# A minibinder against a Bursaphelenchus lipocalin/cytosolic fatty-acid binding domain protein

Target sequence: MAVELNDKQKLLLGEWKLESSENFDNYMKEIGIGLLKRKAGAVTKPNLKLSFDGTEWKVQVISTFKNDEWHFKLNEKARHHTIDGREFYIVAELTDDGKMIERQSNVEGDNSVTSVITRWVDEQGRLVAHMKANNVEAYRYYVRA

Starting binder, 92 residues: SENYTPEEKEEIAAELAILEAALEAFKRGEEPISEEEQEEIASELAGSLISLEEIRRRFDAMLEEMPPERAEMMRRQGNKILERIRELRAAQ

Here is the predicted structure of the unmutated complex.
């Protein structure tokens, strides 16, 4: 069944350019990202693209190193192989106030650290990505590309 | 003979780009690479698809852009890292 987005939810759509980050190195460390990748990640400014076809959401990360893409239906378990080589189930929820909440859970036999990633558009028109793993929280701020 | 898939070739290219970006960051820093950092680098590269020859080539290129005294210190650190990568790969 096609899902209609409200005005707040529609703000997520489009292409976004990374402007800045907060505490991202510590978050990467917490989820097990190695030193070389963290050094490279500190200088990388990827684009983020969110699209919706009426049924499925798609998220694309576009960078000079590696691209990532995943898609999902809201509130249904999907599988995502992350750019750093880990595998998770994800369930995504979209709130009435325009927050996309992506919750990771482990695939069978894996105990990798899981994250909850929340994305919304703030009052300044930036896309904010909040990432939490265990007690470590980070933010990334994007402007429209 | 040994062939890489398009996906593996893309992964190798991505891994090389990551290595180069990280080496640039180390080159610009003033501090030596700590022993903890050396072990972490070795472990990360041991698991990569990049050959030891290719890793050495990148290290050598970085050293050419450094003052001689610093290059000598970094060369010693790089040699330790390369030997550690070799050890880790052999243990698998």
């Amino acid at each position: 069944m096609a899902v209609e987005l409200n005005d707040k939810q529609k703000l997520l759509l489009g292409e976004w350019k990374l402007e800045s980050s907060e505490n991202f190195d510590n978050y990467m460390k917490e989820i097990g990202i190695g030193l070389l990748k963290r050094k490279a990640g500190a200088v990388t400014k990827p684009n983020l693209k969110l699209s919706f076809d009426g049924t499925e959401w798609k998220v694309q990360v576009i960078s000079t190193f590696k691209n990532d893409e995943w898609h999902f239906k809201l509130n249904e378990k999907a599988r995502h192989h992350t750019i750093d080589g880990r595998e998770f189930y994800i369930v995504a929820e979209l709130t009435d106030d325009g927050k996309m909440i992506e919750r990771q859970s482990n695939v069978e036999g894996d105990n990798s650290v899981t994250s909850v990633i929340t994305r919304w558009v703030d009052e300044q028109g930036r896309l904010v990505a909040h990432m939490k793993a265990n007690n470590v929280e980070a933010y990334r701020y994007y402007v429209r590309a | 003979s040994e062939n890489y898939t398009p996906e593996e070739k893309e992964e190798i290219a991505a891994e090389l780009a990551i290595l180069e970006a990280a080496l640039e960051a180390f080159k610009r820093g003033e501090e030596p690479i700590s022993e903890e950092e050396q072990e972490e680098i070795a472990s990360e590269l041991a698991g990569s698809l990049i050959s030891l020859e290719e890793i050495r080539r990148r290290f050598d290129a970085m050293l050419e852009e450094m003052p001689p005294e610093r290059a000598e210190m970094m060369r010693r650190q790089g040699n330790k890292i390369l030997e550690r990568i070799r050890e880790l790969r052999a243990a698998q």

The site comprised a helical stretch of the target (Leu35 to Ala40, Ala42 and Val43) and its loop residues Gly34, Thr44, Thr64, Phe65 and Lys66. The binder faced it with helices 1 and 2. Binding was never measured, and all structures and outcomes here were computed by a structure prediction model. Each trial made one or more swaps in the template, the best design up to that point.

## Helix 1 and its surroundings

Trial 1 made A21F, at an alanine that lay against target Ala40 and Phe65. The modelled interface improved, and this became the template. Phe21 kept both partners and reached target Lys39 and Val43, while binder Glu11 gained a salt bridge to target Lys66. The ring probably covered nonpolar surface that a methyl group could not reach.

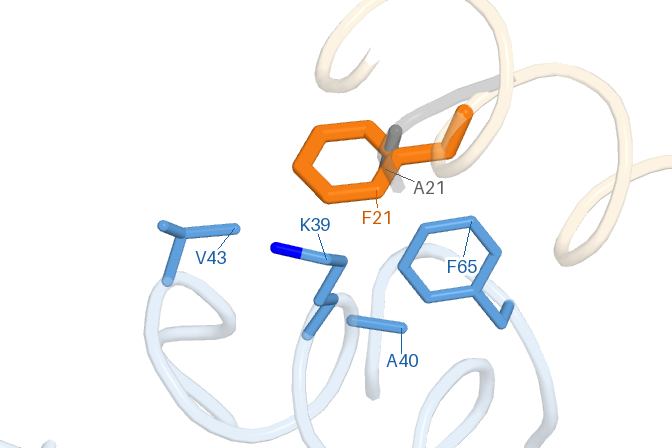
A21F beside target Lys39, Ala40, Val43 and Phe65, with the old side chain gray, the new one orange and target residues blue. Dashes in these pictures mark polar contacts in a single prediction; the text follows the consensus of the predictions, so the two can differ.

Trial 2 combined E11Q, L19F, F21V and E40H. Glu11 and Glu40 had formed salt bridges with target Lys66 and Arg38, and Glu40 also touched target Leu35. Leu19 grazed target Leu36, and Phe21 held its new patch. The variant was far less likely to bind, by the model. Gln11 and His40 made no lasting contact, Phe19 still only grazed, and Val21 retained just Ala40 and Phe65. Lost charge pairs and lost coverage may both have mattered.

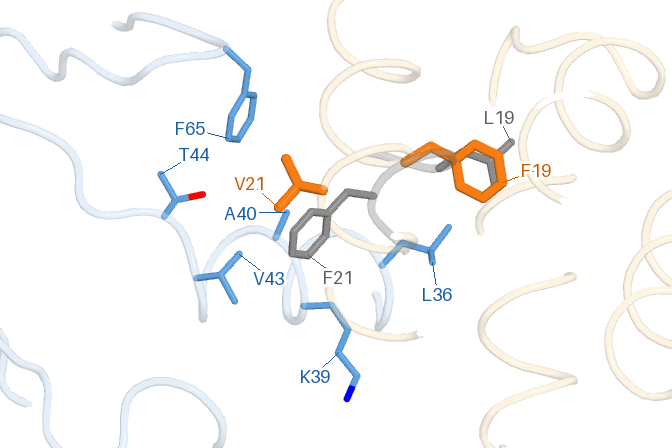
F21V and L19F with target Leu36, Lys39, Ala40, Val43, Thr44 and Phe65.

Trial 3 made I18T, A25F, K27R and R28Q. Ile18 had rested on target Leu36, Lys37, Ala40 and Phe65, Ala25 had brushed target Lys39, and the other two had no stable partner. The set was predicted to be helpful and was carried forward. Thr18 gave up only Ala40, Phe25 lay against target Lys39 and Ala42, Arg27 stayed free, and Gln28 brushed target Val43. Phe21 traded Lys39 for target Thr64, and the Glu11 salt bridge disappeared. The added ring plausibly extended the nonpolar contact, though no swap was tested alone.

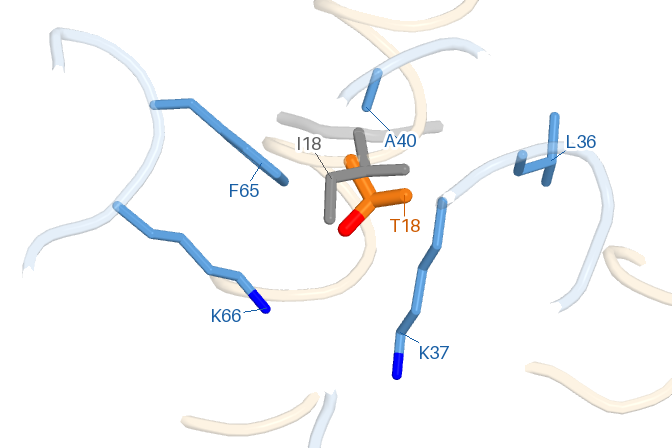
I18T with target Leu36, Lys37, Ala40, Phe65 and Lys66.

Trial 4 made L16S in helix 1, S34T in a loop and E65K in helix 3, none at a residue in steady contact with the target. The swaps were predicted to be harmless but brought no gain, so the template stayed. The new residues also made no contact, which probably explains the indifference.

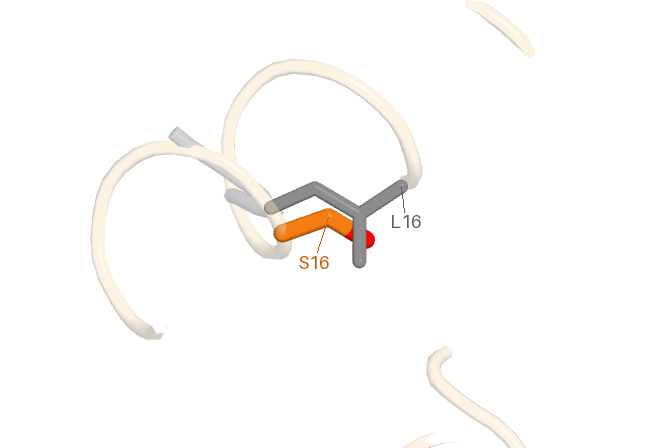
L16S, with no target residue near enough to draw.

## Where helices 1 and 2 meet the target

Trial 5 brought together T18F, Q28W and E44N. Thr18 had touched target Leu36, Lys37 and Phe65, and Gln28 had skimmed target Val43. Glu44 had lain along target Gly34, Leu35 and Leu36, hydrogen bonding to the backbone of both leucines. Binding became far less likely, by the model, which could not place the binder reliably. Crowding at 18 or an asparagine too short to reach the backbone could have contributed.

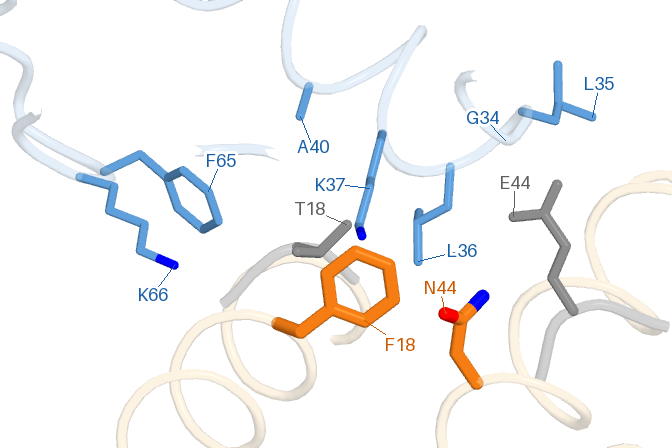
T18F and E44N with target Gly34 to Lys37, Ala40, Phe65 and Lys66.

Trial 6 paired T18F with E24M, F25Y and I41V. Besides the Thr18 contacts, these positions had Glu24 brushing target Val43, Phe25 on target Lys39 and Ala42, and Ile41 on target Leu35 and Leu36. The modelled interface deteriorated sharply. Phe18 touched Lys37 and Ala40 but left Leu36 and Phe65. Met24 had no partner, Tyr25 lost Ala42, and Val41 kept both leucines. Binder Phe26 also came away from the target, suggesting that a ring at 18 may have displaced helix 1.

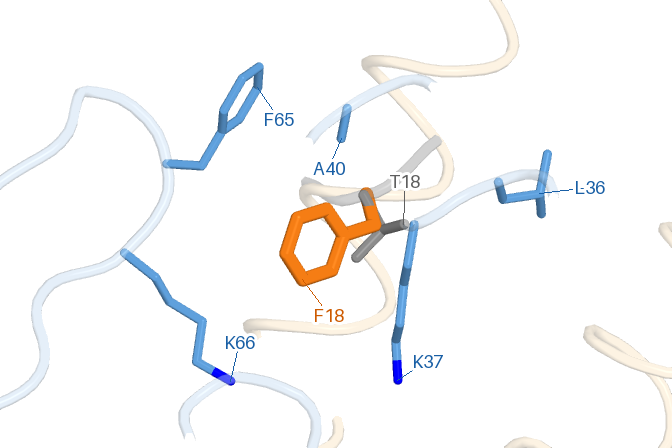
T18F with target Leu36, Lys37, Ala40, Phe65 and Lys66.

In trial 7 the swaps were A22I, F26A and E40D. Ala22 had sat against target Leu36, Phe26 against target Leu35 and Lys39, and Glu40 against Leu35. The combination was predicted to be very harmful, and no dependable binding mode emerged. Isoleucine may have crowded Leu36 while the two shorter side chains uncovered Leu35.

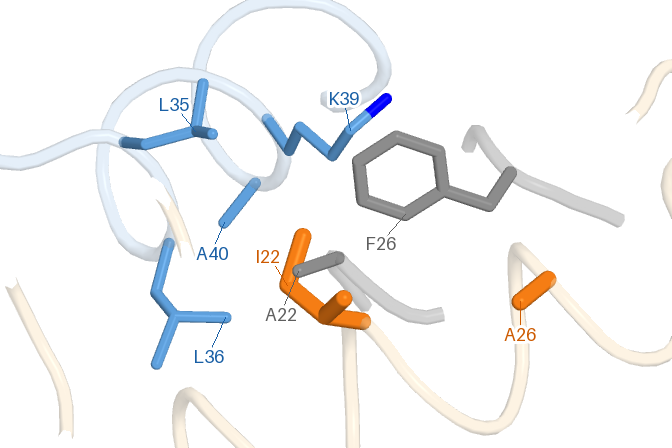
A22I and F26A with target Leu35, Leu36, Lys39 and Ala40.

Trial 8 made F21S, Q28L and E44L. Phe21 had covered target Ala40, Val43, Thr64 and Phe65, Gln28 had grazed Val43, and Glu44 had bonded to the target backbone. The model rated this design far less likely to bind. Ser21 reached only Ala40, Leu28 still grazed Val43, and Leu44 touched only target Leu36. A leucine side chain cannot hydrogen bond, so both ends of the interface probably loosened.

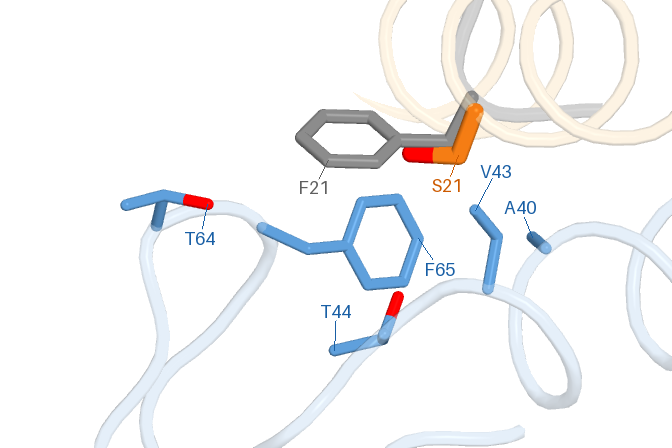
F21S with target Ala40, Val43, Thr44, Thr64 and Phe65.

## Helix 3 and the interface rim

Trial 9 made only E54L, at a helix 3 residue with no regular target contact. It was predicted to be harmful and was dropped. Leu54 had no target partner either, so the contacts did not explain the result.

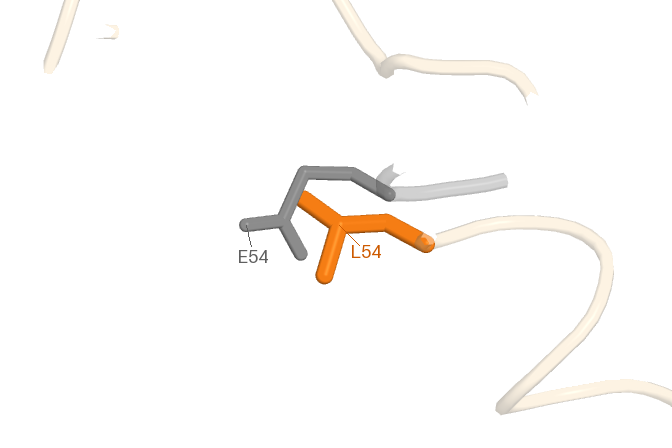
E54L, with no target residue within drawing range.

Trial 10 combined A14S, F26Y and E64A. Of the old residues, only Phe26 had held the target, at Leu35 and Lys39. The variant was more likely to bind, by the model, and became the template. Ser14 hydrogen bonded to target Lys66, Tyr26 kept Lys39 but released Leu35, and Ala64 made no contact. The new hydrogen bond was a plausible contributor, but its effect was not isolated.

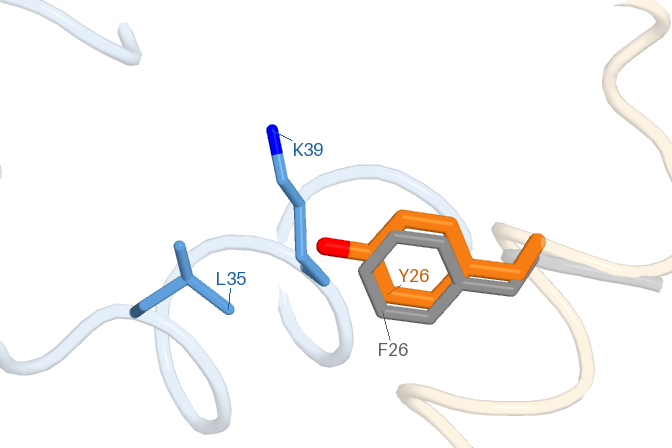
F26Y with target Leu35 and Lys39.

## Helix 2 at target Leu35 and Leu36

Trial 11 made I41Y, where isoleucine had nestled against both target leucines. The modelled interface deteriorated greatly. Tyr41 still touched both, but binder Glu44 stopped packing against Leu36, and Ser14 lost its bond to target Lys66. The larger ring probably shifted the whole binder.

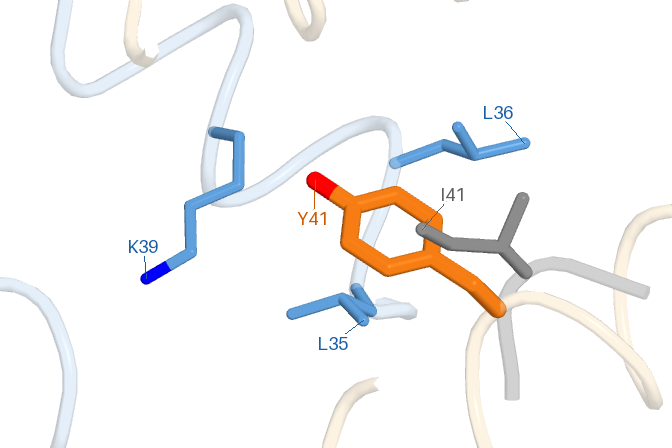
I41Y with target Leu35, Leu36 and Lys39.

Trial 12 made E44Q, at the glutamate that lay along target Gly34 to Leu36 and bonded to the leucines' backbone. The modelled interface was about as good as before, and the template retained Glu44. Gln44 held only Leu36, by packing and a backbone hydrogen bond. Glutamine has the same reach and can still accept a hydrogen bond, which suggested that the charge was dispensable.

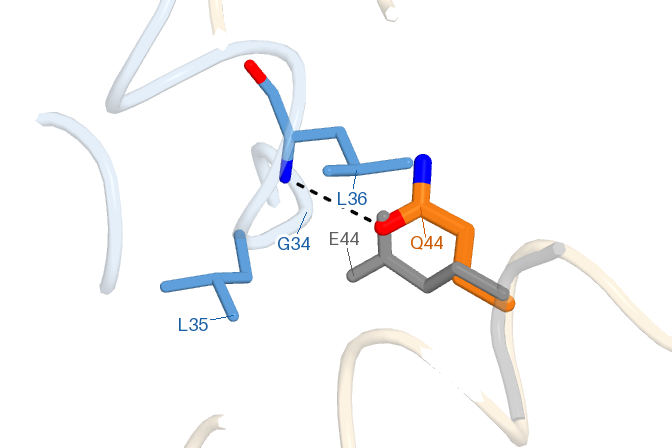
E44Q with target Gly34, Leu35 and Leu36.

## The middle of helix 1 and its neighbours

Trial 13 made A22Y, E24R and Q28K. Ala22 had touched target Leu36, Glu24 had rested on target Val43, and Gln28 had just reached that valine. The predicted harm was large, and the binder's position became uncertain. Tyrosine may not have fitted at 22, and the added positive charge may have suited this lysine-rich site poorly.

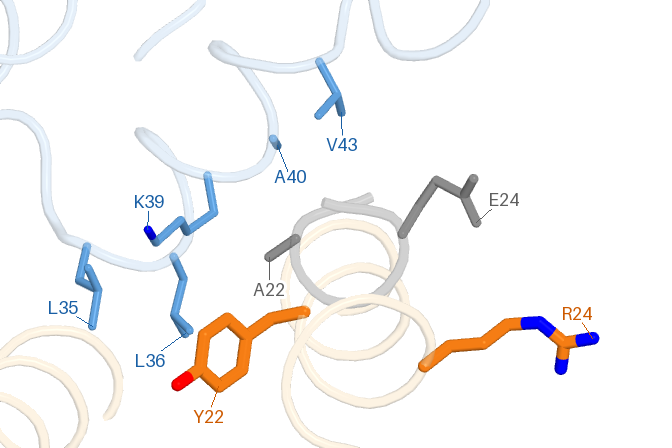
A22Y and E24R with target Leu35, Leu36, Lys39, Ala40 and Val43.

Trial 14 made A22G, E37Q and E40Y. Ala22 had met target Leu36, both glutamates had flanked target Leu35, and Glu37 had formed a salt bridge with target Lys39. The design was much less likely to bind, by the model, with no trustworthy placement. Glycine tends to destabilize helices, and removing the acids may have weakened attraction to the basic site.

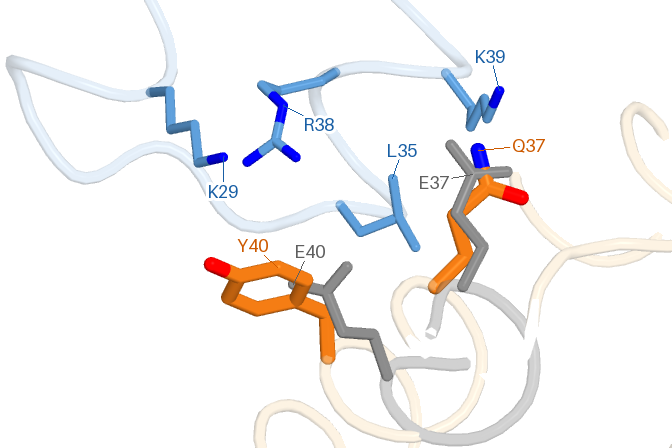
E40Y and E37Q with target Lys29, Leu35, Arg38 and Lys39.

Trial 15 combined A17G, A22D, F25W and L45I. Ala17 had touched target Phe65, Ala22 and Leu45 target Leu36, and Phe25 target Lys39 and Ala42. These swaps were predicted to be very harmful, again leaving no well-defined complex. A charge pressed against Leu36 was one possible cause among several.

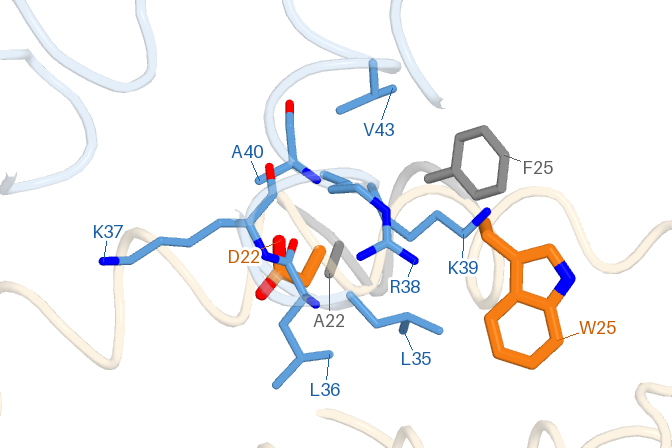
F25W and A22D, with the variant overlaid on the template's pose, beside target Leu35 to Ala40 and Val43.

Trial 16 made A17F, T18S, F21H and Y26I. The first three positions had shared target Phe65 along with neighbouring residues, while Tyr26 had lain on target Lys39. The modelled interface deteriorated severely. Phe17 kept Phe65 and added target Ala40, but Ser18 held only target Leu36, His21 only target Val43, and Ile26 nothing. Binder Glu11 regained its salt bridge, while the Ser14 hydrogen bond and Glu37 salt bridge vanished. Smaller, more polar residues at 18 and 21 probably covered the patch poorly.

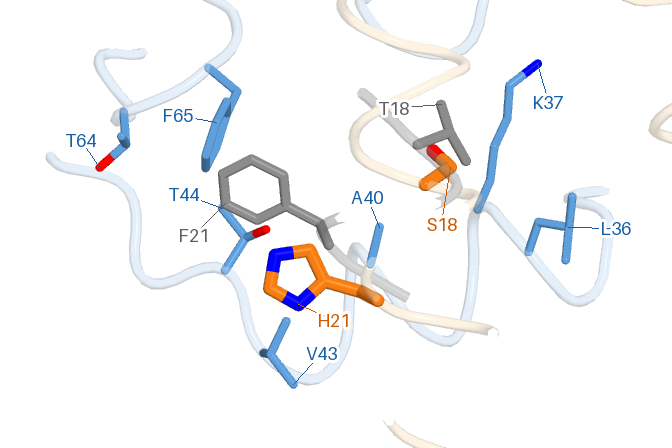
F21H and T18S with target Leu36, Lys37, Ala40, Val43, Thr44, Thr64 and Phe65.

Trial 17 made F21M, A22S, Y26F and E37N. Phe21 had spanned target Ala40, Val43, Thr64 and Phe65, Ala22 had met target Leu36, Tyr26 target Lys39, and Glu37 target Leu35 and Lys39. By the model, binding was far less likely. Met21 lost Thr64 and Asn37 lost the salt bridge, while Ser22 and Phe26 kept their partners. These modest losses only partly explained so large a drop.

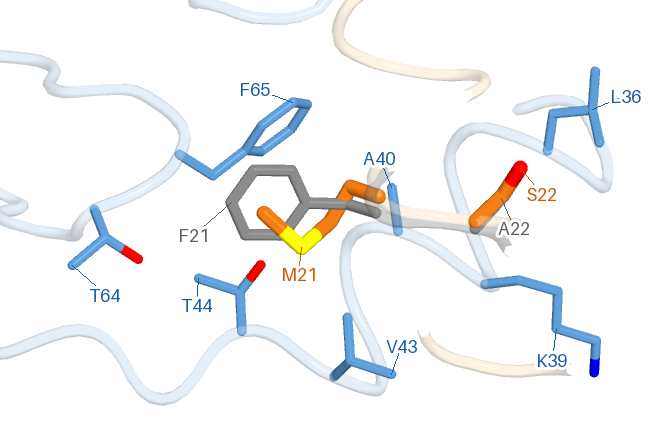
F21M and A22S with target Leu36, Lys39, Ala40, Val43, Thr44, Thr64 and Phe65.

## The resulting interface

The best design came from trial 10 and carried A14S, I18T, A21F, A25F, F26Y, K27R, R28Q and E64A. It had a confidently modelled interface and was predicted to be far more likely to bind than the start.

Final sequence: SENYTPEEKEEIASELATLEFALEFYRQGEEPISEEEQEEIASELAGSLISLEEIRRRFDAMLAEMPPERAEMMRRQGNKILERIRELRAAQ

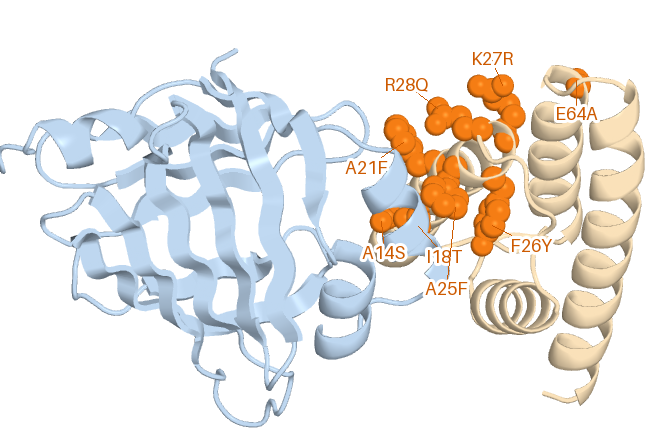
The final complex, with the target pale blue, the binder pale orange and side chains that differ from the start as orange spheres.

On helix 1, the predictions favored phenylalanine at 21 over target Ala40, Val43, Thr64 and Phe65, and aromatic rings at 25 and 26 along target Lys39. They also favored compact neighbours: serine at 14 toward target Lys66, threonine at 18, and alanine at 17 and 22. On helix 2, they favored aliphatic residues at 41 and 45 against the target's leucines, glutamates at 37 and 40 near its basic residues, and glutamate or glutamine at 44 to reach its backbone.

The predictions argued most clearly against tyrosine at 41 and, less strongly, leucine at 54. Designs also fared badly in the model whenever they put a ring at 18, replaced Phe21 or Ala22, or put asparagine or leucine at 44, though those swaps always came with others.